The binder, an antibody Fv, covers a largely helical face of coenzyme PQQ synthesis protein D (PqqD) from Bacillales, together with the edge of a neighbouring strand. This surface mixes hydrophobic patches with charged side chains and exposed backbone. All structures and binding effects described here are computed; none has been measured.

Target sequence: MNILGADIIMKQFIRKSDYETTHSDDELIVLNTDESTVTKLNEQGGYCWSLLGEVQTVESLSKAIQQKYGSDTINKKSNIEVFLLKLMEYGLIKNVV

Starting binder: VH: EVQLQQSGPELVKPGASVKMSCKASGYDFGIRANHWVKQKPGQGLEWIGFIFARILYIKYNEKFKGKATLTSDKSSSTAYMELSSLTSKDSAVYYCARGIQGGFDKFYWGQGTTLTVSS VL: DVLMTQTPLSLPVSLGDQASISCRSSQSLKLFIFSYSLEWYLQKPGQSPKLLIYKGSNRASGVPDRFSGSGSGTDFTLKISRVEAEDLGVYYCFQDLLFPFTFGGGTKLEIK

This is the structural model for those sequences.
């Protein structure tokens, strides 16, 4: 309970496994072979996915998105926060202690 | 598959606090995020927040910061919500919800806990 | 906060009619993932909400095929091809893209 109420910004994330991916048009398709599910990411989601090969935070992803695409609503920390939590729930990334 | 059992109705006086529970039963190999939702009588639904016990993370709707406190007990698969400094505006049915895979977009809901705050 | 506007507030129908419920969000409900972060729930009197549609158009397990969800961007529609008595209640749309997560105001489906 020592981080209850804390913002997700301090937590570290990394891809849970080297899941198979494929590109189709502007989509990155991630196959979760552990759960037999498919997740389709757009260009910006795919960019975040590529960075998640190494440890990332909401802050580091926010900065990377801002540097590549400019500062607008898409790089807000809250948007990235929800995205990472969804990837966690989809079993695609894990929290690094 | 997962069933959520919420604690029984509460009748409390203004200024008090109440702690309600939400226990998962049935088959569940993982800890999912536990969401809470408020519904005033005859009104719509309002998201309070969630606790994601696996990663020790809590997110509140700003409207409920200071009002609601979310905790959980992993060993019993039970989530808790405490509401403090109660007023009549807190009288509502409170639902807990847990996601199946993807957490936020496929809720199973508990039966609700009715809270009545009355002098 | 993302505002979710449902219309109509009340939808009286005869059994067997088609029903159509609209949900409009104040901003797009798609960002990083190719799916809309938009769900539909039905709440029958005295019951908790039950999931009908997730990610804009996918029926939840056990939901009859007379229910369909569609839409894109900010405009979403729930359709019931032939209303049955068990479909009566209040329908809510819900967005889970941006904190705080928000519900629409509800649409009451009732028999005329």

Binder residues carry the prefix H: (heavy chain) or L: (light chain), and target residues carry none. Numbering is sequential along each chain. At the outset, CDR-L1 lies against K40 to G45 and the helix containing F83 and K86, while CDR-L3 and CDR-H2 meet that helix around E81, V82 and L85. Each variant is built on, and compared with, the baseline: the best design so far.

## Variant 1: H:99

The mutation is G to I at position H:99, a CDR-H3 glycine with no steady target contact. Binding by this variant is predicted to surpass that of the starting design, and it becomes the baseline. The isoleucine makes no steady contact either, but H:R32 gains a salt bridge with E35. The benefit may be indirect, perhaps through a stiffer loop.

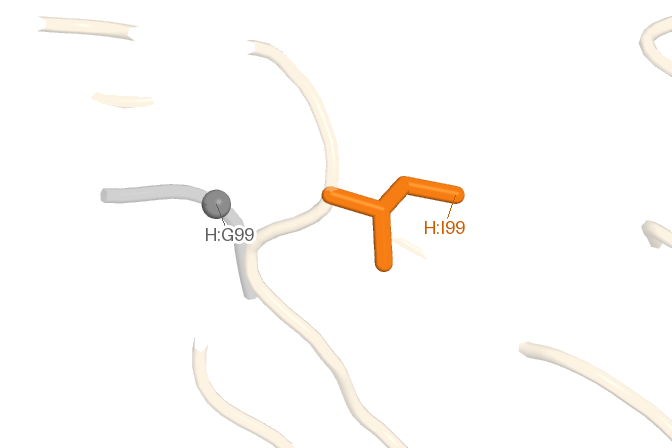
G to I at H:99, with the old side chain gray and the new one orange; target residues, blue in close-ups, are too distant to appear. In every panel, a dashed line is a polar contact in that particular model; the text goes by what most predictions agree on, which may be fewer bonds.

## Variant 2: H:56, L:31 and L:37

This variant combines L to H at position H:56, L to F at L:31 and S to N at L:37. H:L56 packs on L4, L:L31 packs on N79 and bonds through its backbone to N42, and L:S37 hydrogen-bonds to K86. Carrying these mutations, the antibody is predicted to be a weaker binder than the baseline. The side-chain contacts persist, but the N42 bond disappears, as does the packing of L:F34 on L41. A disturbed CDR-L1 is one possible cause.

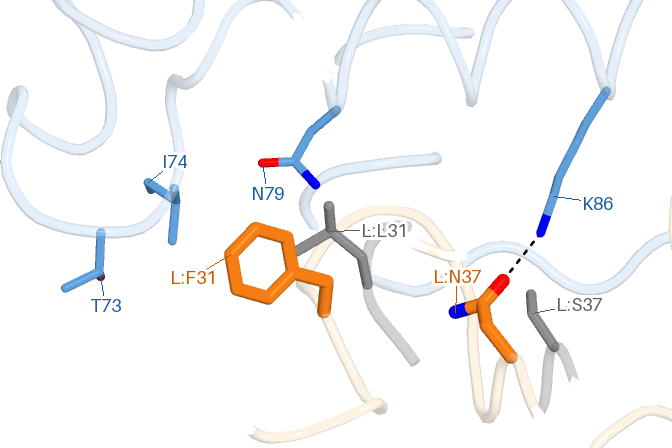
L to F at L:31 and S to N at L:37, with T73, I74, N79 and K86.

## Variant 3: H:57, H:59 and L:32

The mutations are Y to A at position H:57, K to H at H:59 and F to T at L:32. H:Y57 contacts I8 and E81, H:K59 pairs with E81, and L:F32 nestles among Q44, G45, I65, I74, N79, I80 and F83. The combination is predicted to be strongly destabilizing for binding. The binder shifts position, both heavy-chain replacements merely graze the target, and L:T32 retains only a backbone bond to N42. Lost aromatic packing is a likely cause, though no mutation is isolated.

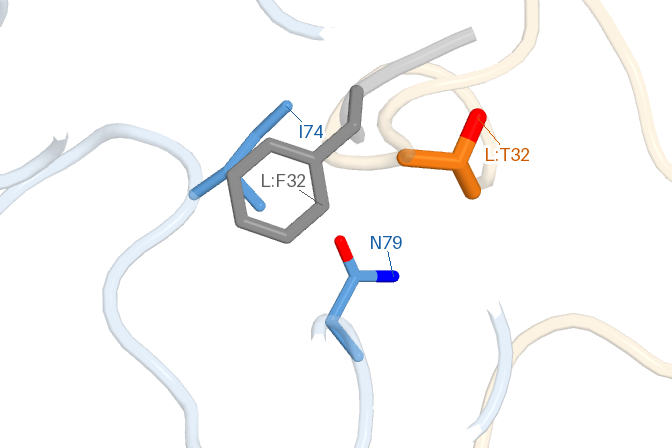
F to T at L:32, with I74 and N79, the old binder superimposed on the new pose.

## Variant 4: L:55, L:96 and L:99

Here K to R at position L:55 accompanies D to L at L:96 and F to W at L:99. L:K55 grazes Y90, L:D96 forms a salt bridge with K86, and L:F99 packs on E81 and V82. Predicted binding trails that of the baseline. The arginine bonds to Y90 and the V38 backbone, but the tryptophan packs only on V82, and the leucine keeps just a backbone bond to K86. The missing charge pair may outweigh the gains.

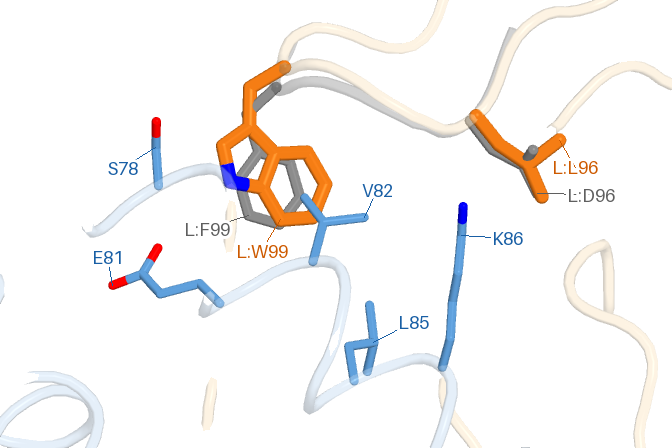
F to W at L:99 and D to L at L:96, with E81, V82, L85 and K86.

## Variant 5: H:103, L:96 and L:99

The mutations are G to S at position H:103, which lightly touches T37, D to S at L:96, the partner of K86, and F to I at L:99, which rests on E81 and V82. With them, the antibody is predicted to be a weaker binder than the baseline. H:S103 reaches T37 and the V38 backbone, but the K86 salt bridge and the packing on E81 again vanish, along with the bridge from H:R32 to E35. The repetition suggests, without proving, that K86 favors an acidic partner.

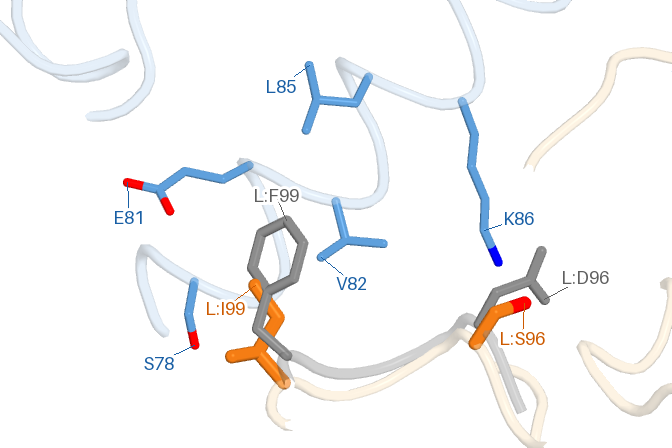
F to I at L:99 and D to S at L:96, with E81, V82, L85 and K86.

## Variant 6: H:104, L:34 and L:98

This variant brings F to Q at position H:104, F to A at L:34 and L to H at L:98. H:F104 skims S36 and T37, L:F34 packs on E27 and K40 to N42, and L:L98 skims N79. The set is predicted to stabilize binding, and all three mutations enter the baseline. H:Q104 bonds to the E35 backbone and L:H98 to N79, while L:A34 preserves the backbone bond with K40 and most of the packing. Polar groups plausibly suit these edges better than loosely engaged hydrophobes.

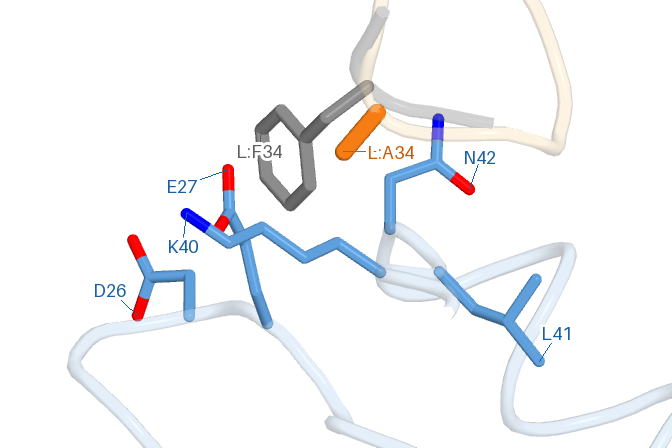
F to A at L:34, with D26, E27, K40, L41 and N42.

## Variant 7: H:59

The mutation is K to R at position H:59, where lysine forms a salt bridge with E81. Modelled binding resembles that of the baseline, which is retained. Arginine forms the same bridge, so the two cations appear interchangeable, although H:R32 loses its bridge to E35.

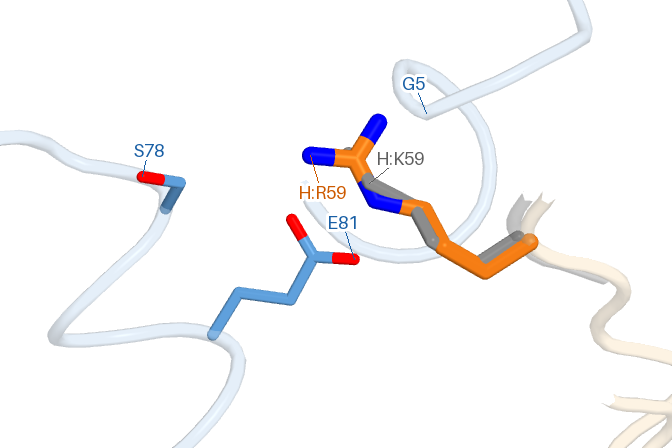
K to R at H:59, with G5, S78 and E81.

## Variant 8: H:100, H:102 and L:37

The mutations are I to F at position H:100, G to N at H:102 and S to I at L:37. H:I100 packs on L85 and E89, H:G102 brushes Y90, and L:S37 bonds to K86. So altered, the antibody is expected to bind no differently from the baseline. H:F100 packs on K86 and E89, and H:N102 bonds to T39 and packs on Y90, but isoleucine cannot replace the serine's hydrogen bond. Gains and losses may cancel.

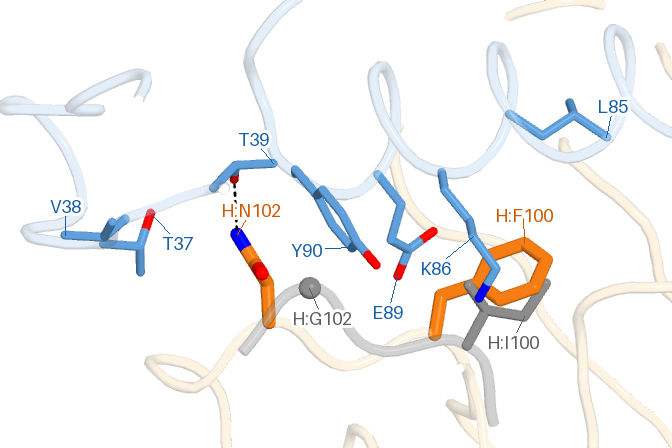
I to F at H:100 and G to N at H:102, with T39, L85, K86, E89 and Y90.

## Variant 9: H:32, H:52 and H:104

Here R to L at position H:32 joins F to L at H:52 and Q to E at H:104. The arginine bridges to E35 and E89, the phenylalanine covers L85, M88 and E89, and the glutamine contacts E35 and T37. The predicted effect on binding is neutral. L at H:32 still packs on E89, but H:L52 has only glancing contacts and H:E104 no steady ones. The lost interactions apparently contribute little, perhaps because they are exposed to solvent.

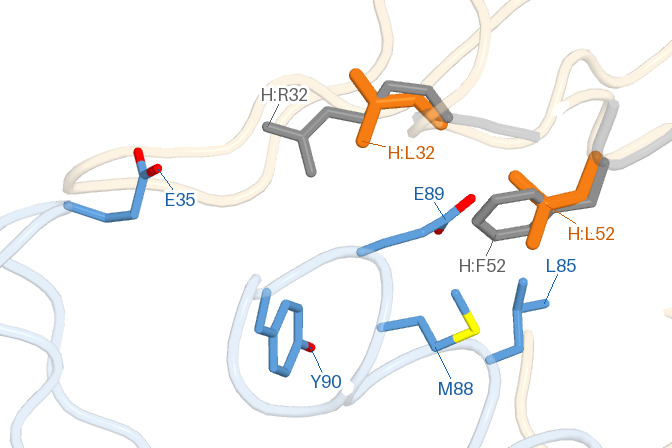
R to L at H:32 and F to L at H:52, with E35, L85, M88 and E89.

## Variant 10: H:55, H:56 and H:100

The mutations are I to M at position H:55, L to W at H:56 and I to E at H:100. H:I55 contacts K11 and N95, H:L56 grazes D7 and K11, and H:I100 packs on L85 and E89. Binding is expected to match the baseline. Methionine adds packing on K11, F13 and M88, while the other replacements hardly engage. That packing may offset the placement of an acid near E89.

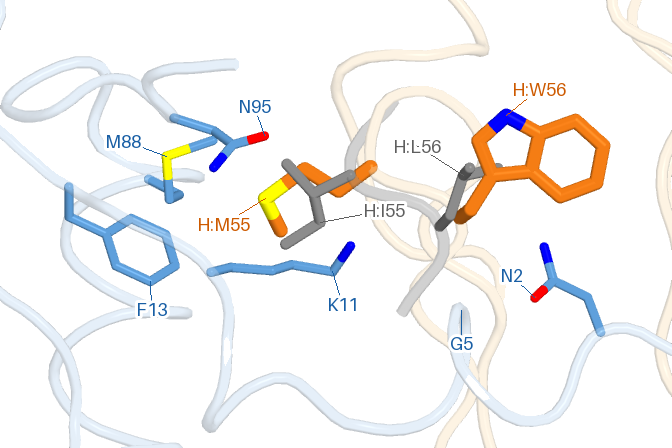
I to M at H:55 and L to W at H:56, with K11, F13, M88 and N95.

## Variant 11: L:33

The mutation is I to P at position L:33, where isoleucine packs on F83, K86 and Y90. Carrying it, the antibody is predicted to be a far weaker binder than the baseline. Proline merely brushes L41 and N42, L:F32 loses I65, and L:S37 loses its bond to K86. The likely explanation is that proline both vacates a hydrophobic site and distorts the surrounding loop.

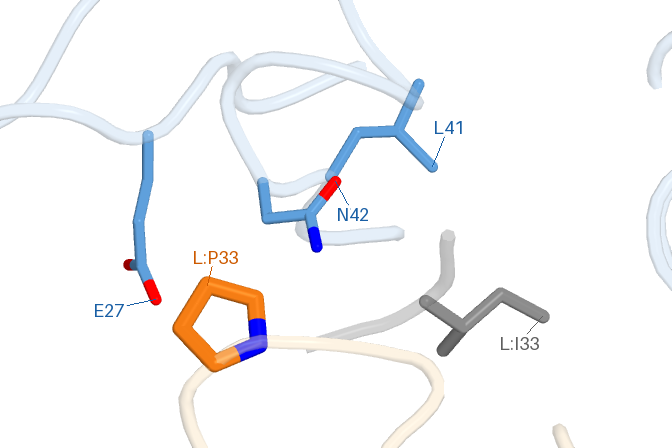
I to P at L:33, with E27, L41 and N42, the old binder superimposed on the new pose.

## Variant 12: H:31, L:33 and L:55

This variant combines I to V at position H:31, I to Y at L:33 and K to S at L:55. H:I31 grazes E89, L:K55 grazes Y90, and L:I33 sits against F83, K86 and Y90. The change is predicted to be neutral for binding. H:V31 and L:S55 contribute little contact, whereas L:Y33 extends to T39, L41 and L87 and bonds to the F83 backbone. The site evidently accommodates a ring, but the contacts do not explain the absence of a gain.

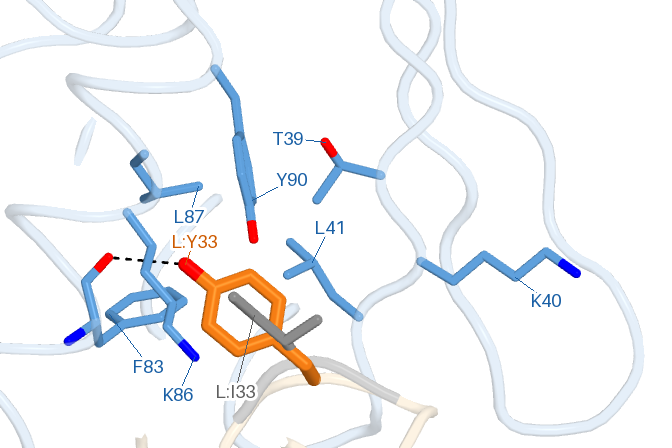
I to Y at L:33, with T39, L41, F83, K86, L87 and Y90.

## Variant 13: H:50, H:57 and L:99

The mutations are F to Y at position H:50, Y to F at H:57 and F to L at L:99. These residues pack on L85, I8 and V82 respectively, and H:Y57 also hydrogen-bonds to E81. Predicted binding stays level with the baseline. Each packing contact survives, and H:F57 exchanges the hydrogen bond for packing on K11, F13 and E81. Hydrophobic coverage may matter more here than the hydroxyl group.

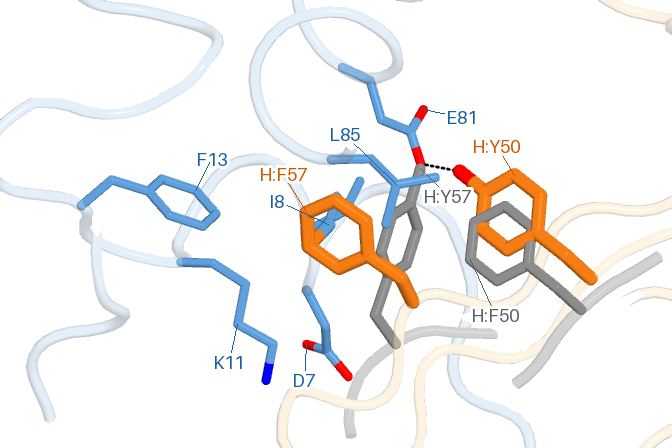
Y to F at H:57 and F to Y at H:50, with I8, K11, F13, E81 and L85.

## Variant 14: H:58

The mutation is I to T at position H:58, which makes only slight contact with D7. The resulting antibody is expected to bind much as the baseline does. Threonine has no steady contact, as befits a peripheral position. H:R32 loses both salt bridges, again suggesting that they are dispensable.

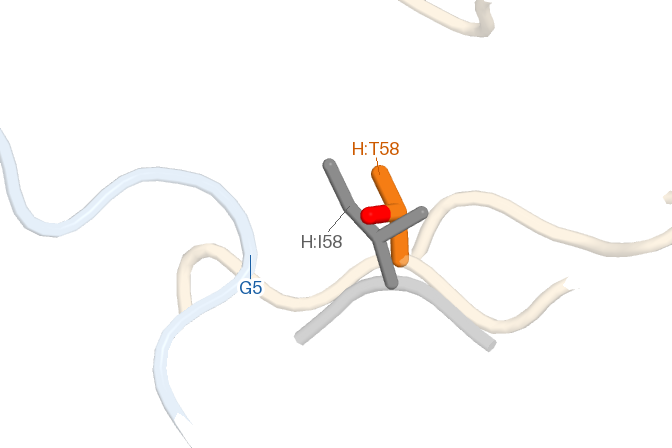
I to T at H:58, with G5.

## Variant 15: L:32, L:34 and L:97

Here F to W at position L:32 accompanies A to T at L:34 and L to Y at L:97. L:F32 fills a pocket lined by G45, C48, I65, I80 and F83, L:A34 lies along E27, K40 and L41, and L:L97 skims N79, V82 and K86. The set is predicted to destabilize binding severely. Yet tryptophan keeps most of the packing and bonds to Q44 and N75, threonine bonds to E27, and tyrosine remains marginal. These contacts do not explain the loss, though crowding by the larger side chains is possible.

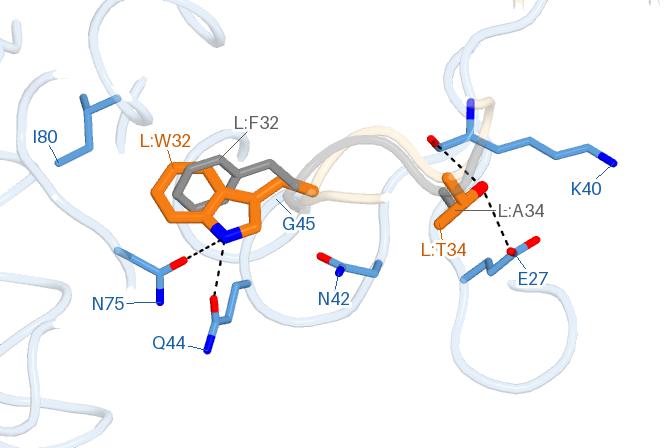
F to W at L:32 and A to T at L:34, with E27, K40, N42, Q44, G45, N75 and I80.

## Variant 16: H:32

The mutation is R to F at position H:32, whose arginine forms salt bridges with E35 and E89. Computed binding resembles that of the baseline. Phenylalanine retains only the packing on E89. Made alone, this substitution indicates that positive charge is not required here.

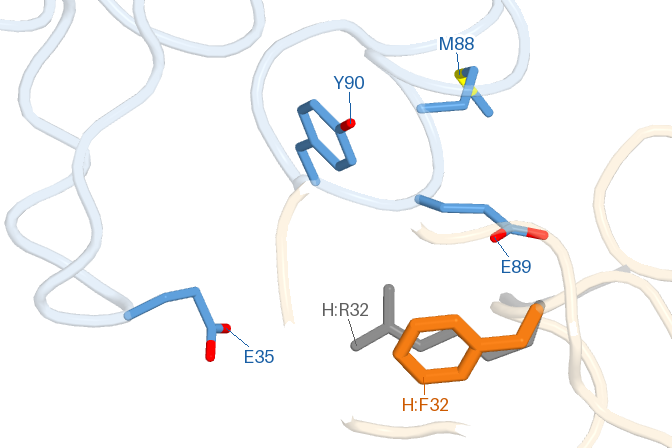
R to F at H:32, with E35, M88, E89 and Y90.

## Variant 17: H:52, H:58 and L:32

The mutations are F to V at position H:52, I to Y at H:58 and F to S at L:32. H:F52 covers L85, M88 and E89, H:I58 grazes D7, and L:F32 occupies its pocket beside F83. With these changes, the antibody is predicted to bind far more weakly than the baseline. H:V52 scarcely reaches L85, H:Y58 packs on A6, and L:S32 keeps only N42 and Q44. Because other substitutions at H:52 and H:58 are tolerated, the emptied pocket is the leading suspect.

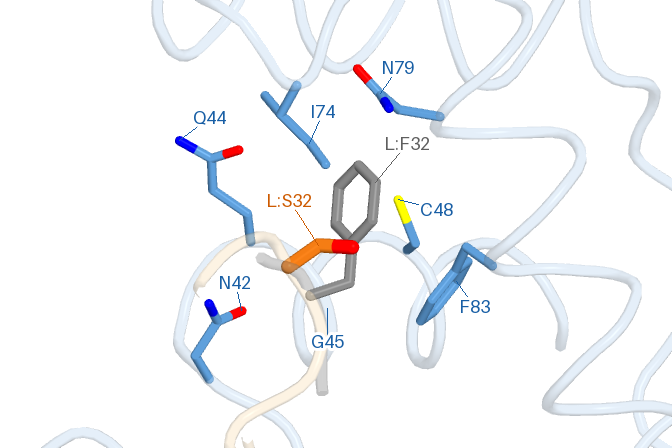
F to S at L:32, with N42, Q44, G45, C48, I74, N79 and F83.

## Variant 18: H:56, L:33 and L:99

This variant brings L to D at position H:56, I to F at L:33 and F to Y at L:99. H:L56 grazes D7 and K11, L:I33 packs on F83, K86 and Y90, and L:F99 packs on V82. The combination is predicted to stabilize binding and becomes the baseline. H:D56 has no steady contact, L:F33 additionally reaches T39, L41 and L87, and L:Y99 packs on and hydrogen-bonds to E81, which H:K59 no longer bridges. Fuller packing and the new bond may both help, but tyrosine at L:33 packs similarly in the neutral variant 12, so the credit remains unassigned.

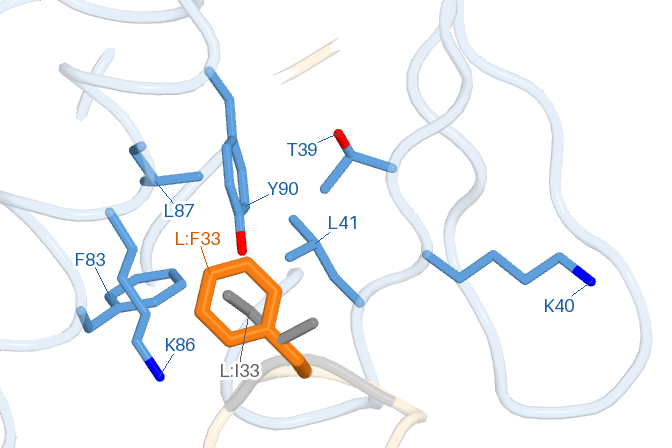
I to F at L:33, with T39, L41, F83, K86, L87 and Y90.

## The resulting design

Variant 18, which inherits the mutations of variants 1 and 6, is the best design overall. It is predicted to bind far better than the starting antibody, with a confidently modelled interface.

Final binder: VH: EVQLQQSGPELVKPGASVKMSCKASGYDFGIRANHWVKQKPGQGLEWIGFIFARIDYIKYNEKFKGKATLTSDKSSSTAYMELSSLTSKDSAVYYCARIIQGGQDKFYWGQGTTLTVSS VL: DVLMTQTPLSLPVSLGDQASISCRSSQSLKLFFASYSLEWYLQKPGQSPKLLIYKGSNRASGVPDRFSGSGSGTDFTLKISRVEAEDLGVYYCFQDLHYPFTFGGGTKLEIK

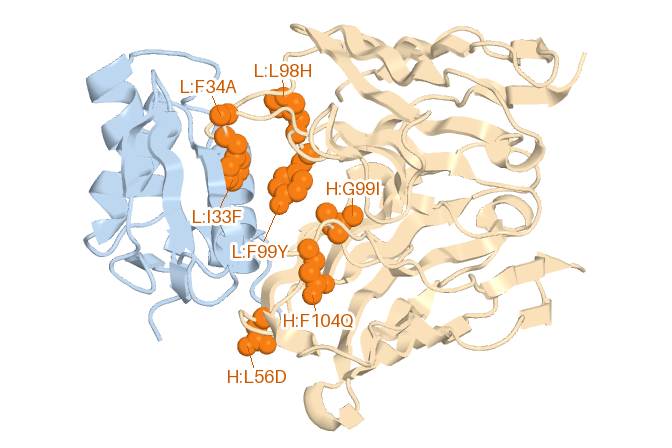
The final complex, with the target pale blue, the binder pale orange and side chains differing from the start as orange spheres.

The predictions favor an interface anchored by CDR-L1. Phenylalanine suits L:32, in the pocket formed by G45, C48, I65, I80 and F83; threonine, serine and tryptophan each accompany large predicted losses, although none is tested alone. L:33 needs a substantial hydrophobic or aromatic side chain against F83, K86 and Y90, and proline should be avoided. Alanine suffices at L:34, whose backbone pairs with K40 as that of L:32 does with N42.

Along the helix, the models favor keeping aspartate at L:96 opposite K86, and the best design places histidine at L:98 beside N79 and tyrosine at L:99 against E81 and V82. Aromatic residues at H:50 and H:57 cover L85 and I8, and isoleucine at H:99 appears to help indirectly. Salt bridges from H:32 and the identity of H:58 matter little to predicted binding, and additional contacts at the rim are unlikely to compensate for a disrupted CDR-L1.